Mutations in a minibinder against a YbaB/EbfC family protein

The binder covers a largely helical surface of its target, a YbaB/EbfC DNA-binding family protein from Streptosporangiaceae. Much of this surface consists of glycine, alanine and valine, bordered by a tryptophan and several charged residues. All structures and changes in binding described here are computed, not measured.

The target sequence, which may be one domain of the protein, is: MSVSTDDSDQLRSLSSWLEPEPELRGRVGAVERDPAPGTLGPVTEALQIALGSGGAVAALSGVVVAWLGSRPGDVTVKLVRGEDQIEVSAGRVRSLDAGKLVDLTAEIAKVLEDPDDR

The starting binder, of 93 residues, is: SLIAAIIAHLIAGILMMIFAKINGSDDVSREDALLARKIARKFVNGEIDSDEVVNKVEEFIERHSDPDDEDEEEIEYYINLLLELLRRYEENQ

Here is the predicted structure of the unmutated complex.
Amino acid sequence: MSVSTDDSDQLRSLSSWLEPEPELRGRVGAVERDPAPGTLGPVTEALQIALGSGGAVAALSGVVVAWLGSRPGDVTVKLVRGEDQIEVSAGRVRSLDAGKLVDLTAEIAKVLEDPDDR
Amino acid sequence: SLIAAIIAHLIAGILMMIFAKINGSDDVSREDALLARKIARKFVNGEIDSDEVVNKVEEFIERHSDPDDEDEEEIEYYINLLLELLRRYEENQ
């Protein structure tokens, strides 16, 4: 599955939050675009994440929500698995109470579940 | 259950957010992320209760020198959010 943002500089930050998660460690890769002539180094366009278990789905969903909640600006994350996708903004996350945060995280987890496991 | 796993990971994530803000940062360090996960795991395993989670957050605050005053209101908001998540986890047991 893939994760992208409307602020690609934030993908490195998100990756650093995902790396300590045992269910995600070693499963997060950066998708980079080749630099244009005359520009500095490659740009990270997305993260690719290998989801091998329901624990990984729950971990990714929870960390993404917490990471969005910690952003000072209005970044939006797009999570894609196959033909399913969801977009979630930092502004939305910061406006939610605990119950609604759980509901949002469950909604994200549903998008990321393997359709065959449903 | 999936709902319980989601709440547990949200607890860990909110702790990471709180620790980052206490340090005056938008991003949590690896060391503090591992601490947040340890605290959440102990709570989920029943080794500590919600009061002990809050005490560990307060101990973290005491070790950290002089957070930005603007961040104090935000930290309090997230501590209250943490308390609600801890309560919801206990209700889902």
């Amino acid at each position: 599955m893939s994760v992208s943002t409307d602020d690609s500089d934030q993908l490195r930050s998100l990756s650093s939050w995902l790396e300590p998660e045992p269910e995600l460690r070693g499963r997060v890769g950066a998708v980079e675009r080749d630099p244009a002539p005359g520009t500095l180094g490659p740009v990270t366009e997305a993260l690719q994440i290998a989801l091998g278990s329901g624990g990984a789905v729950a971990a990714l969903s929870g960390v993404v929500v917490a990471w969005l909640g910690s952003r000072p600006g209005d970044v939006t994350v797009k999570l894609v698995r196959g033909e399913d996708q969801i977009e979630v903004s930092a502004g939305r996350v910061r406006s939610l109470d605990a119950g609604k945060l759980v509901d949002l995280t469950a909604e994200i987890a549903k998008v990321l579940e393997d359709p065959d496991d449903r | 259950s999936l709902i319980a796993a989601i709440i547990a990971h949200l607890i860990a994530g909110i702790l990471m957010m709180i620790f980052a803000k206490i340090n005056g940062s938008d991003d949590v360090s690896r060391e503090d992320a591992l601490l947040a996960r340890k605290i959440a795991r102990k709570f989920v395993n029943g080794e500590i209760d919600s009061d002990e989670v809050v005490n560990k957050v307060e101990e973290f605050i005491e070790r950290h020198s002089d957070p930005d005053d603007e961040d104090e209101e935000e930290i309090e908001y997230y501590i209250n959010l943490l308390l609600e998540l801890l309560r919801r986890y206990e209700e889902n047991q």

The binder meets the target mainly through its first helix, the loop after it and its fourth helix. Each mutant is made from the best design so far and compared with it. Mutated residues always belong to the binder.

The first mutant is D27L+E84S. In the loop, D27 hydrogen-bonds to target S13 and W17 and forms a salt bridge with R71, while E84, in the fourth helix, rests against target A98. The predicted bond with the target is weaker. L27 merely touches S13, S84 hardly reaches A98, and binder D26 loses its hold on target R71 and P72. Leucine's inability to make aspartate's polar bonds is a likely cause, although E84S may contribute.

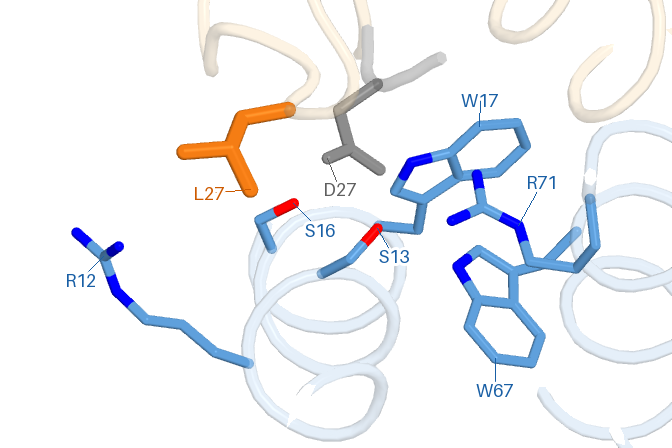
D27L beside target S13, W17 and R71, with the old side chain in gray, the new one in orange and target residues in blue. Dashes in these pictures mark polar contacts in a single prediction; some don't hold up in repeat predictions, and the text doesn't count them.

D26N+V28L alters the neighboring loop positions. D26 hydrogen-bonds through the backbone to target R71 and touches P72, and V28 lies against target W17. Predicted affinity turns out lower. N26 keeps the backbone bond but leaves P72, and L28 still meets W17. Binder D27, though unchanged, loses its bonds to W17 and R71, suggesting that one or both mutations displace the loop.

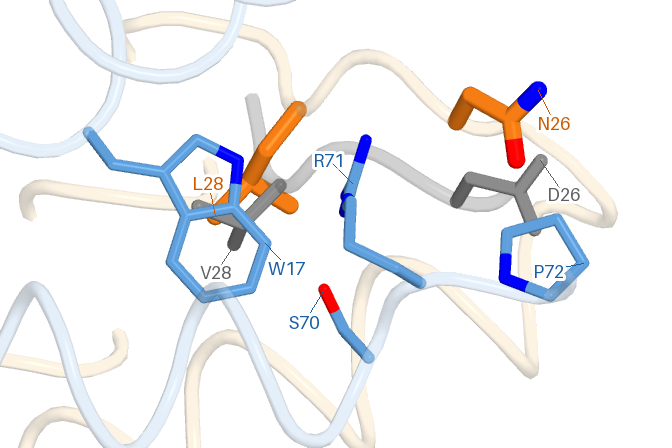
D26N+V28L with target W17, S70, R71 and P72.

In M17N+R88W, the first-helix methionine covers target A66, G69 and S70, and the fourth-helix arginine touches target G99. The computed affinity goes down. N17 hydrogen-bonds to S70 and the backbone of A66, and W88 reaches V102 as well as G99. These new contacts do not explain the decline, and neither mutation can be singled out.

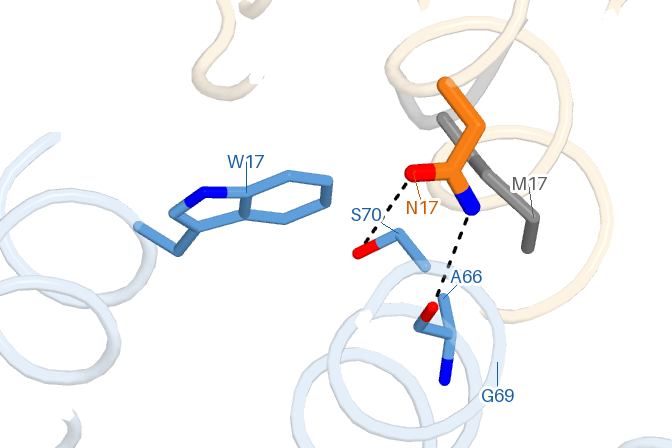
M17N with target W17, A66, G69 and S70.

A5E+Y78F replaces a first-helix alanine that grazes target A58 and a fourth-helix tyrosine that hydrogen-bonds to the backbone of target G69. We would expect binding on par with the best design so far. E5 settles against A58, while F78, lacking the hydroxyl, makes no lasting contact. The hydrogen bond appears dispensable, unless E5 compensates for it.

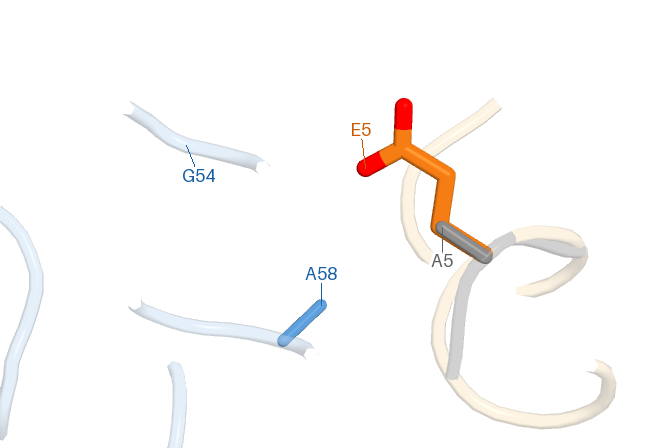
A5E with target G54 and A58.

R88K exchanges the arginine next to target G99 for another long, positive residue. On this prediction, binding is essentially no different. K88 lies along A98 and G99, which probably accept the hydrocarbon stem of either side chain. The starting design remains the reference.

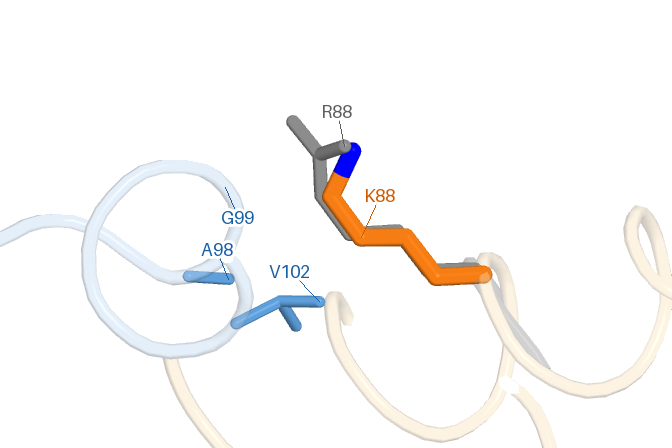
R88K with target A98, G99 and V102.

M17T shortens the side chain that spans target A66, G69 and S70. The modelled bond with the target is stronger, and this mutant becomes the best design so far. T17 touches only S70, and binder L10 loses contact with target T105, so added contact cannot explain the gain. A compact residue may let the helices fit together more easily, though the earlier asparagine mutant, complicated by R88W, offers no confirmation.

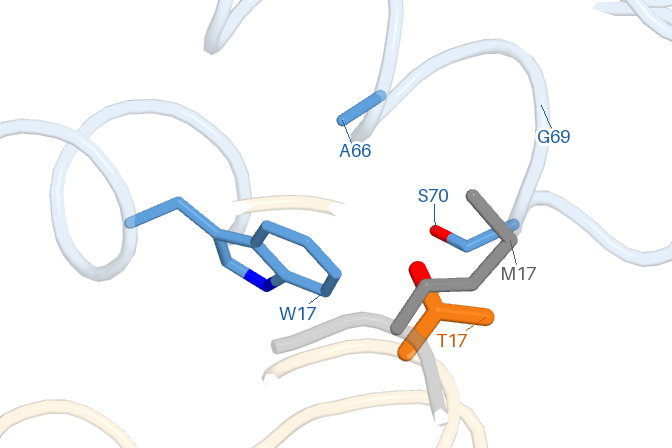
M17T with target W17, A66, G69 and S70.

With T17 carried forward, H9M+D27E changes the first-helix histidine lying over target A58 and A59 and the aspartate bonded to target S13, W17 and R71. Affinity is predicted to be lower. M9 keeps both alanines and also reaches E21, while E27 retains the aspartate's bonds. The contacts give no clear explanation; the longer glutamate may fit with strain, or histidine's polar ring may be missed.

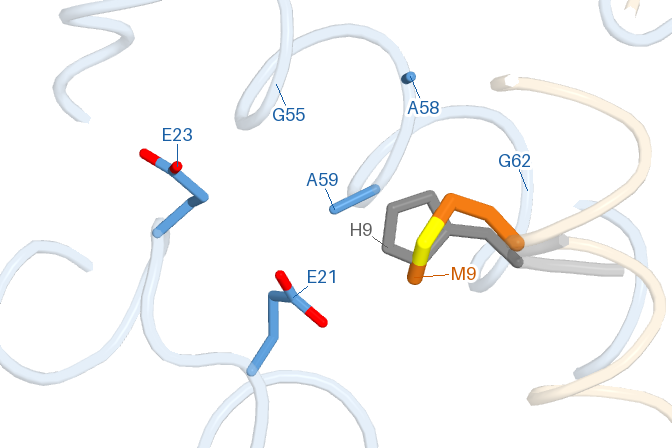
H9M with target E21, A58 and A59.

H9D+R88T replaces the same histidine over target A58 and A59, along with the arginine that now touches both target A98 and G99. Here the computed affinity falls. D9 stays on the alanines but brings a negative charge near target E21, and T88 has no persistent partner. Charge repulsion is a plausible cause, though the short threonine may also carry a cost.

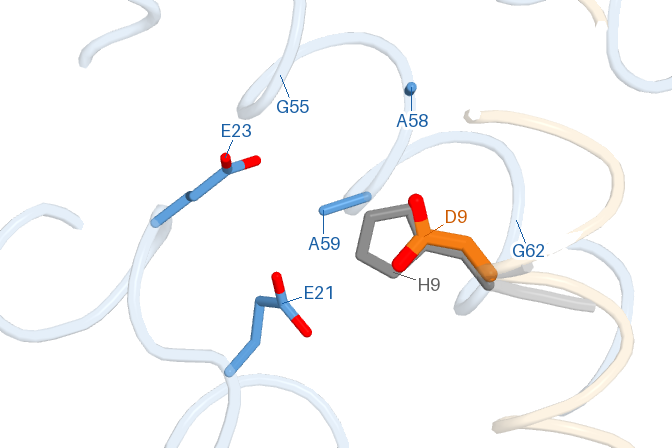
H9D with target E21, E23, A58 and A59.

G13K+L85A involves a first-helix glycine that just brushes target W17 and A66, and a fourth-helix leucine resting on target A98. We would expect far weaker binding. The mutant cannot be placed on the target with confidence, so its contacts are unknown. Lysine may be too large where glycine lets the helices approach closely, but removing the leucine could also loosen the interface or the binder's fold.

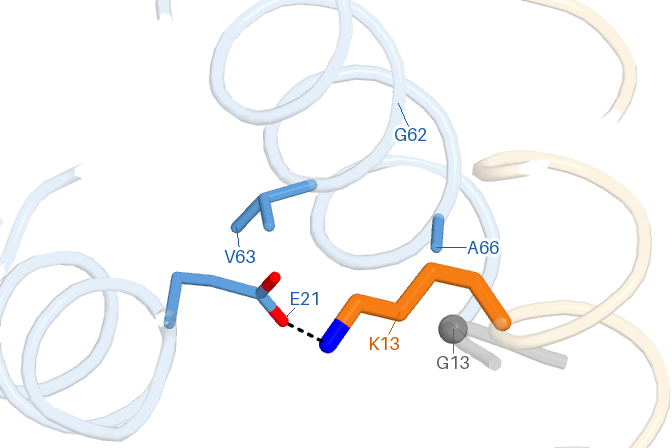
G13K with target E21, G62, V63 and A66.

In L10F+R37E, the first-helix leucine sits against target G62, V65 and V102. The arginine, in the second helix, touches target P20 and forms a salt bridge with E21. On this prediction, the pair weakens binding. F10 trades V102 for A66 and L101, E37 confronts E21 with a like charge, and binder L85 leaves target A98. Both the charge reversal and the bulkier ring are credible causes.

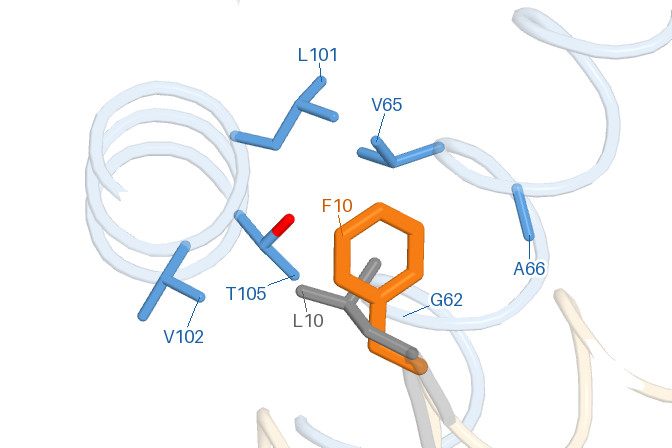
L10F with target G62, V65, A66, L101 and V102.

I6L swaps the first-helix isoleucine against target T105 and A106 for its isomer. The predicted bond is about as strong as in the best design so far. L6 keeps both partners and extends to A58 and A109. This mostly nonpolar patch seems to accept either shape without rewarding the wider reach.

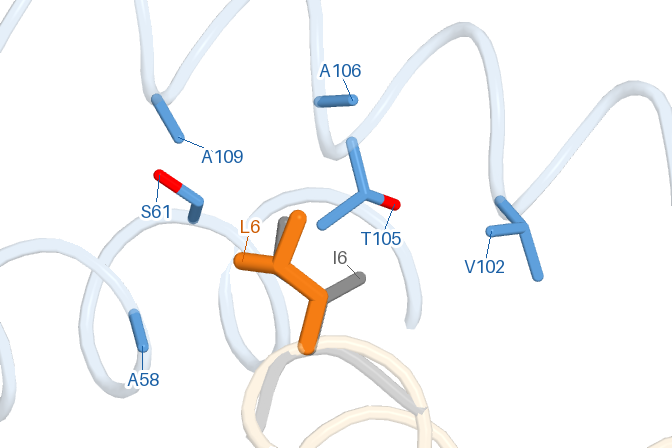
I6L with target A58, T105, A106 and A109.

D26K reverses the charge of the loop residue that touches target P72 and bonds to R71. Computed affinity turns out roughly unchanged. K26 preserves both interactions, probably because a hydrogen bond made through the backbone needs no particular side-chain charge.

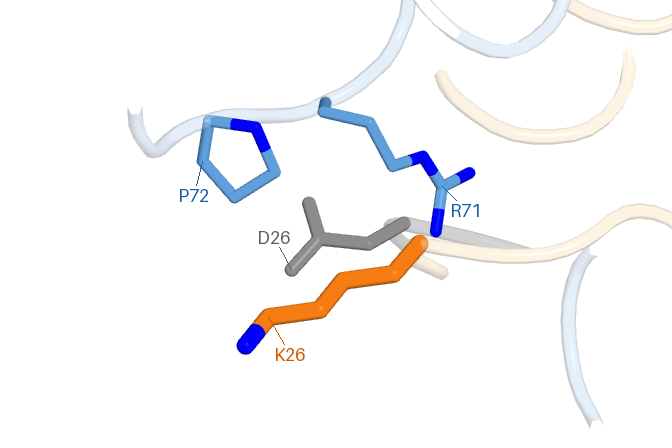
D26K with target R71 and P72.

D27Y puts an aromatic ring in place of the aspartate linking target S13, W17 and R71. The predicted affinity drops sharply. Y27 only leans on S13, binder D26 comes away from R71 and P72, and binder R30 loses a salt bridge with target E19 and lies near target R25. This single mutation shows how much the position matters: the small carboxylate appears to anchor the surrounding loop, a role that a bulky neutral residue cannot fill.

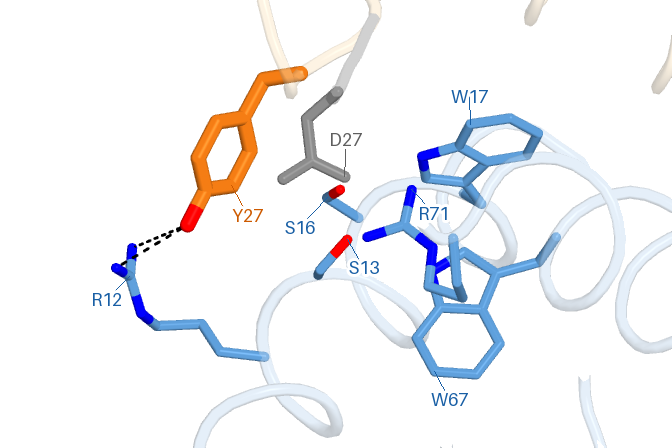
D27Y with target S13, W17, W67 and R71.

D26L makes the residue beside target R71 and P72 hydrophobic. We would expect binding to match the best design so far. L26 retains the backbone bond and the proline contact. With lysine also tolerated here, V28L becomes the likelier cause of the earlier loss in D26N+V28L, although asparagine is never tested alone.

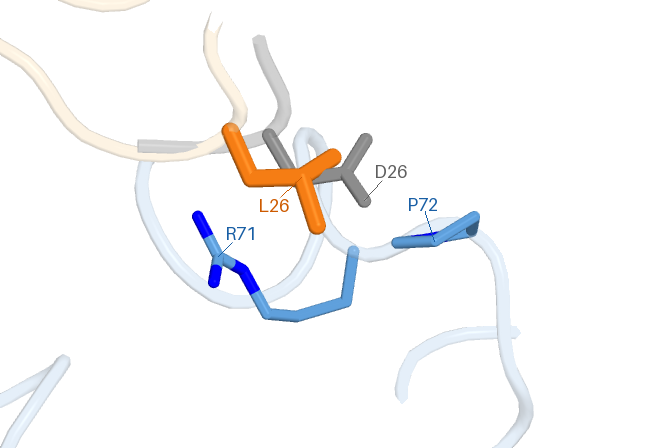
D26L with target R71 and P72.

M16L+R88F changes a first-helix methionine against target W17 and the arginine over target A98 and G99. On this prediction, binding becomes weaker. L16 still meets W17, and F88 shifts to G99 and V102. In the loop, binder D26 loses target R71 and P72, and binder D27 its bond to S13. Branched leucine may disturb this region, but aromatic residues at position 88 have now appeared in both this decline and that of M17N+R88W, so the cause remains open.

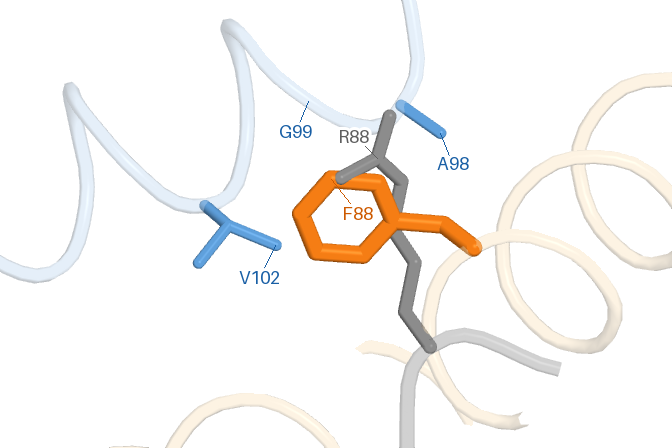
R88F with target A98, G99 and V102.

R88E reverses the charge next to target A98 and G99. The modelled bond is about as strong as before. E88 only skims those residues, while binder I6 gains target A58. Arginine's charge and contacts thus seem to contribute little, which points toward H9D as the main liability in H9D+R88T.

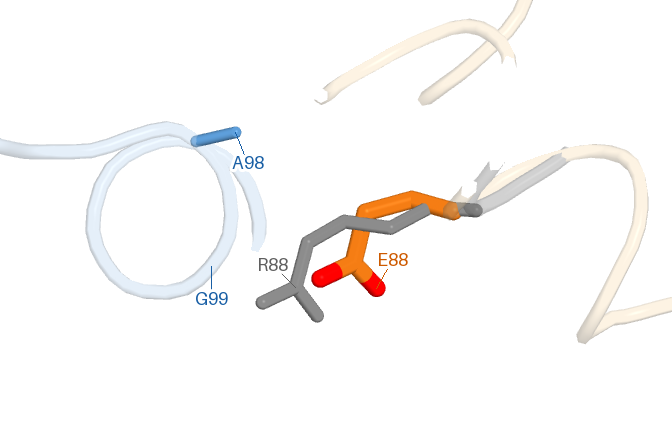
R88E with target A98 and G99.

I6T+Y78F replaces the isoleucine on target T105 and A106 and the tyrosine bonded to the backbone of target G69. Predicted affinity is much the same. T6 keeps only T105, and F78 rests against G69 without a hydrogen bond. Position 6 appears to tolerate a smaller, more polar residue, and the tyrosine hydroxyl again seems unnecessary.

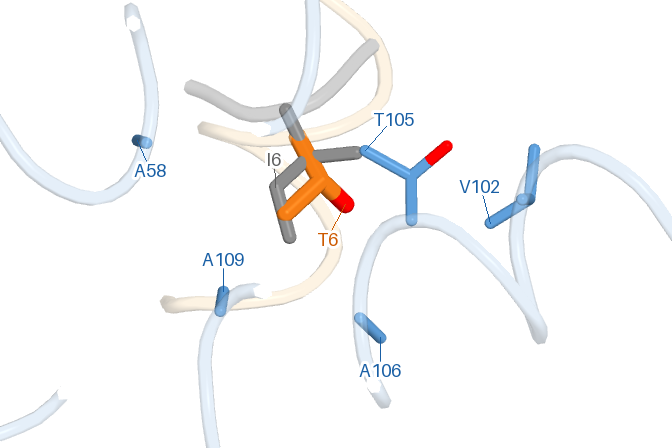
I6T with target A58, T105 and A106.

L2F enlarges a residue at the start of the first helix that only just reaches target A58 and A109. The computed affinity stays about level. F2 contacts both alanines more fully, and binder I6 also meets A58. Extra bulk at this edge is apparently not enough to help, and the M17T design remains the reference.

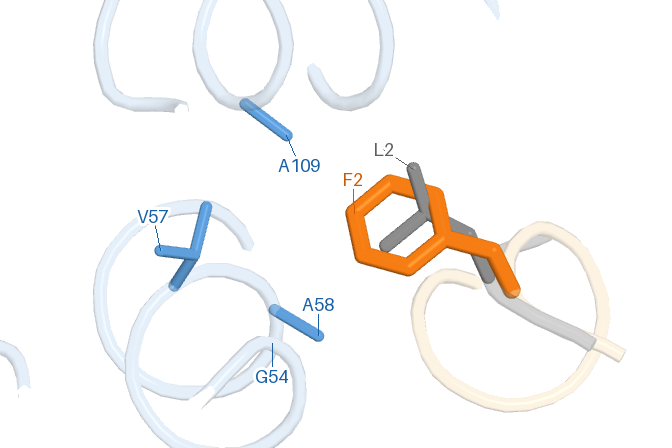
L2F with target G54, V57, A58 and A109.

L2M+V28P changes that same leucine near target A58 and A109, together with the loop valine against target W17. We would expect stronger binding than in the best design so far, and both mutations are kept. M2 lies along G54, A58 and E113, P28 stays against W17, and binder I6 gains A58. Flexible methionine may follow the surface better, and proline may stiffen the loop beside D27, but neither is tested alone.

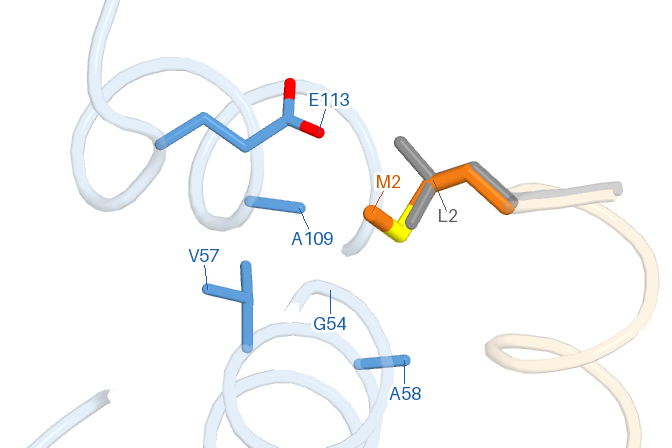
L2M with target G54, A58, A109 and E113.

The best design overall is M17T+L2M+V28P. Its modelled interface is confident, and it is predicted to bind far better than the starting design.

Its sequence is: SMIAAIIAHLIAGILMTIFAKINGSDDPSREDALLARKIARKFVNGEIDSDEVVNKVEEFIERHSDPDDEDEEEIEYYINLLLELLRRYEENQ

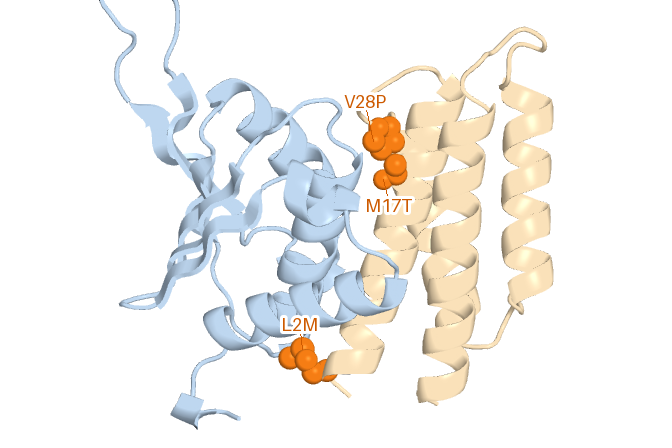
The whole final complex, with the target in pale blue, the binder in pale orange and side chains that differ from the start as orange spheres.

The predictions most clearly favor aspartate at binder position 27, where it joins target S13, W17 and R71. Tyrosine there is very costly, and mutants containing leucine or even glutamate also fare worse. Compact threonine is favored over methionine at position 17, beside target S70. Methionine at position 2, along target G54 and A58, and proline at position 28, against target W17, are favored as a pair.

On evidence from double mutants, the predictions also favor keeping binder G13 small, L10 and L85 aliphatic against the target's nonpolar helices, M16 beside target W17, and H9 and R37 near target E21, to which they form a hydrogen bond and a salt bridge in the final model. Binder positions 6, 26, 78 and 88 are more permissive, although aromatic residues at 88 are doubtful. The features to avoid appear to be negative charge near target E21, bulk where the helices approach closely, and changes that unsettle the loop around binder D27.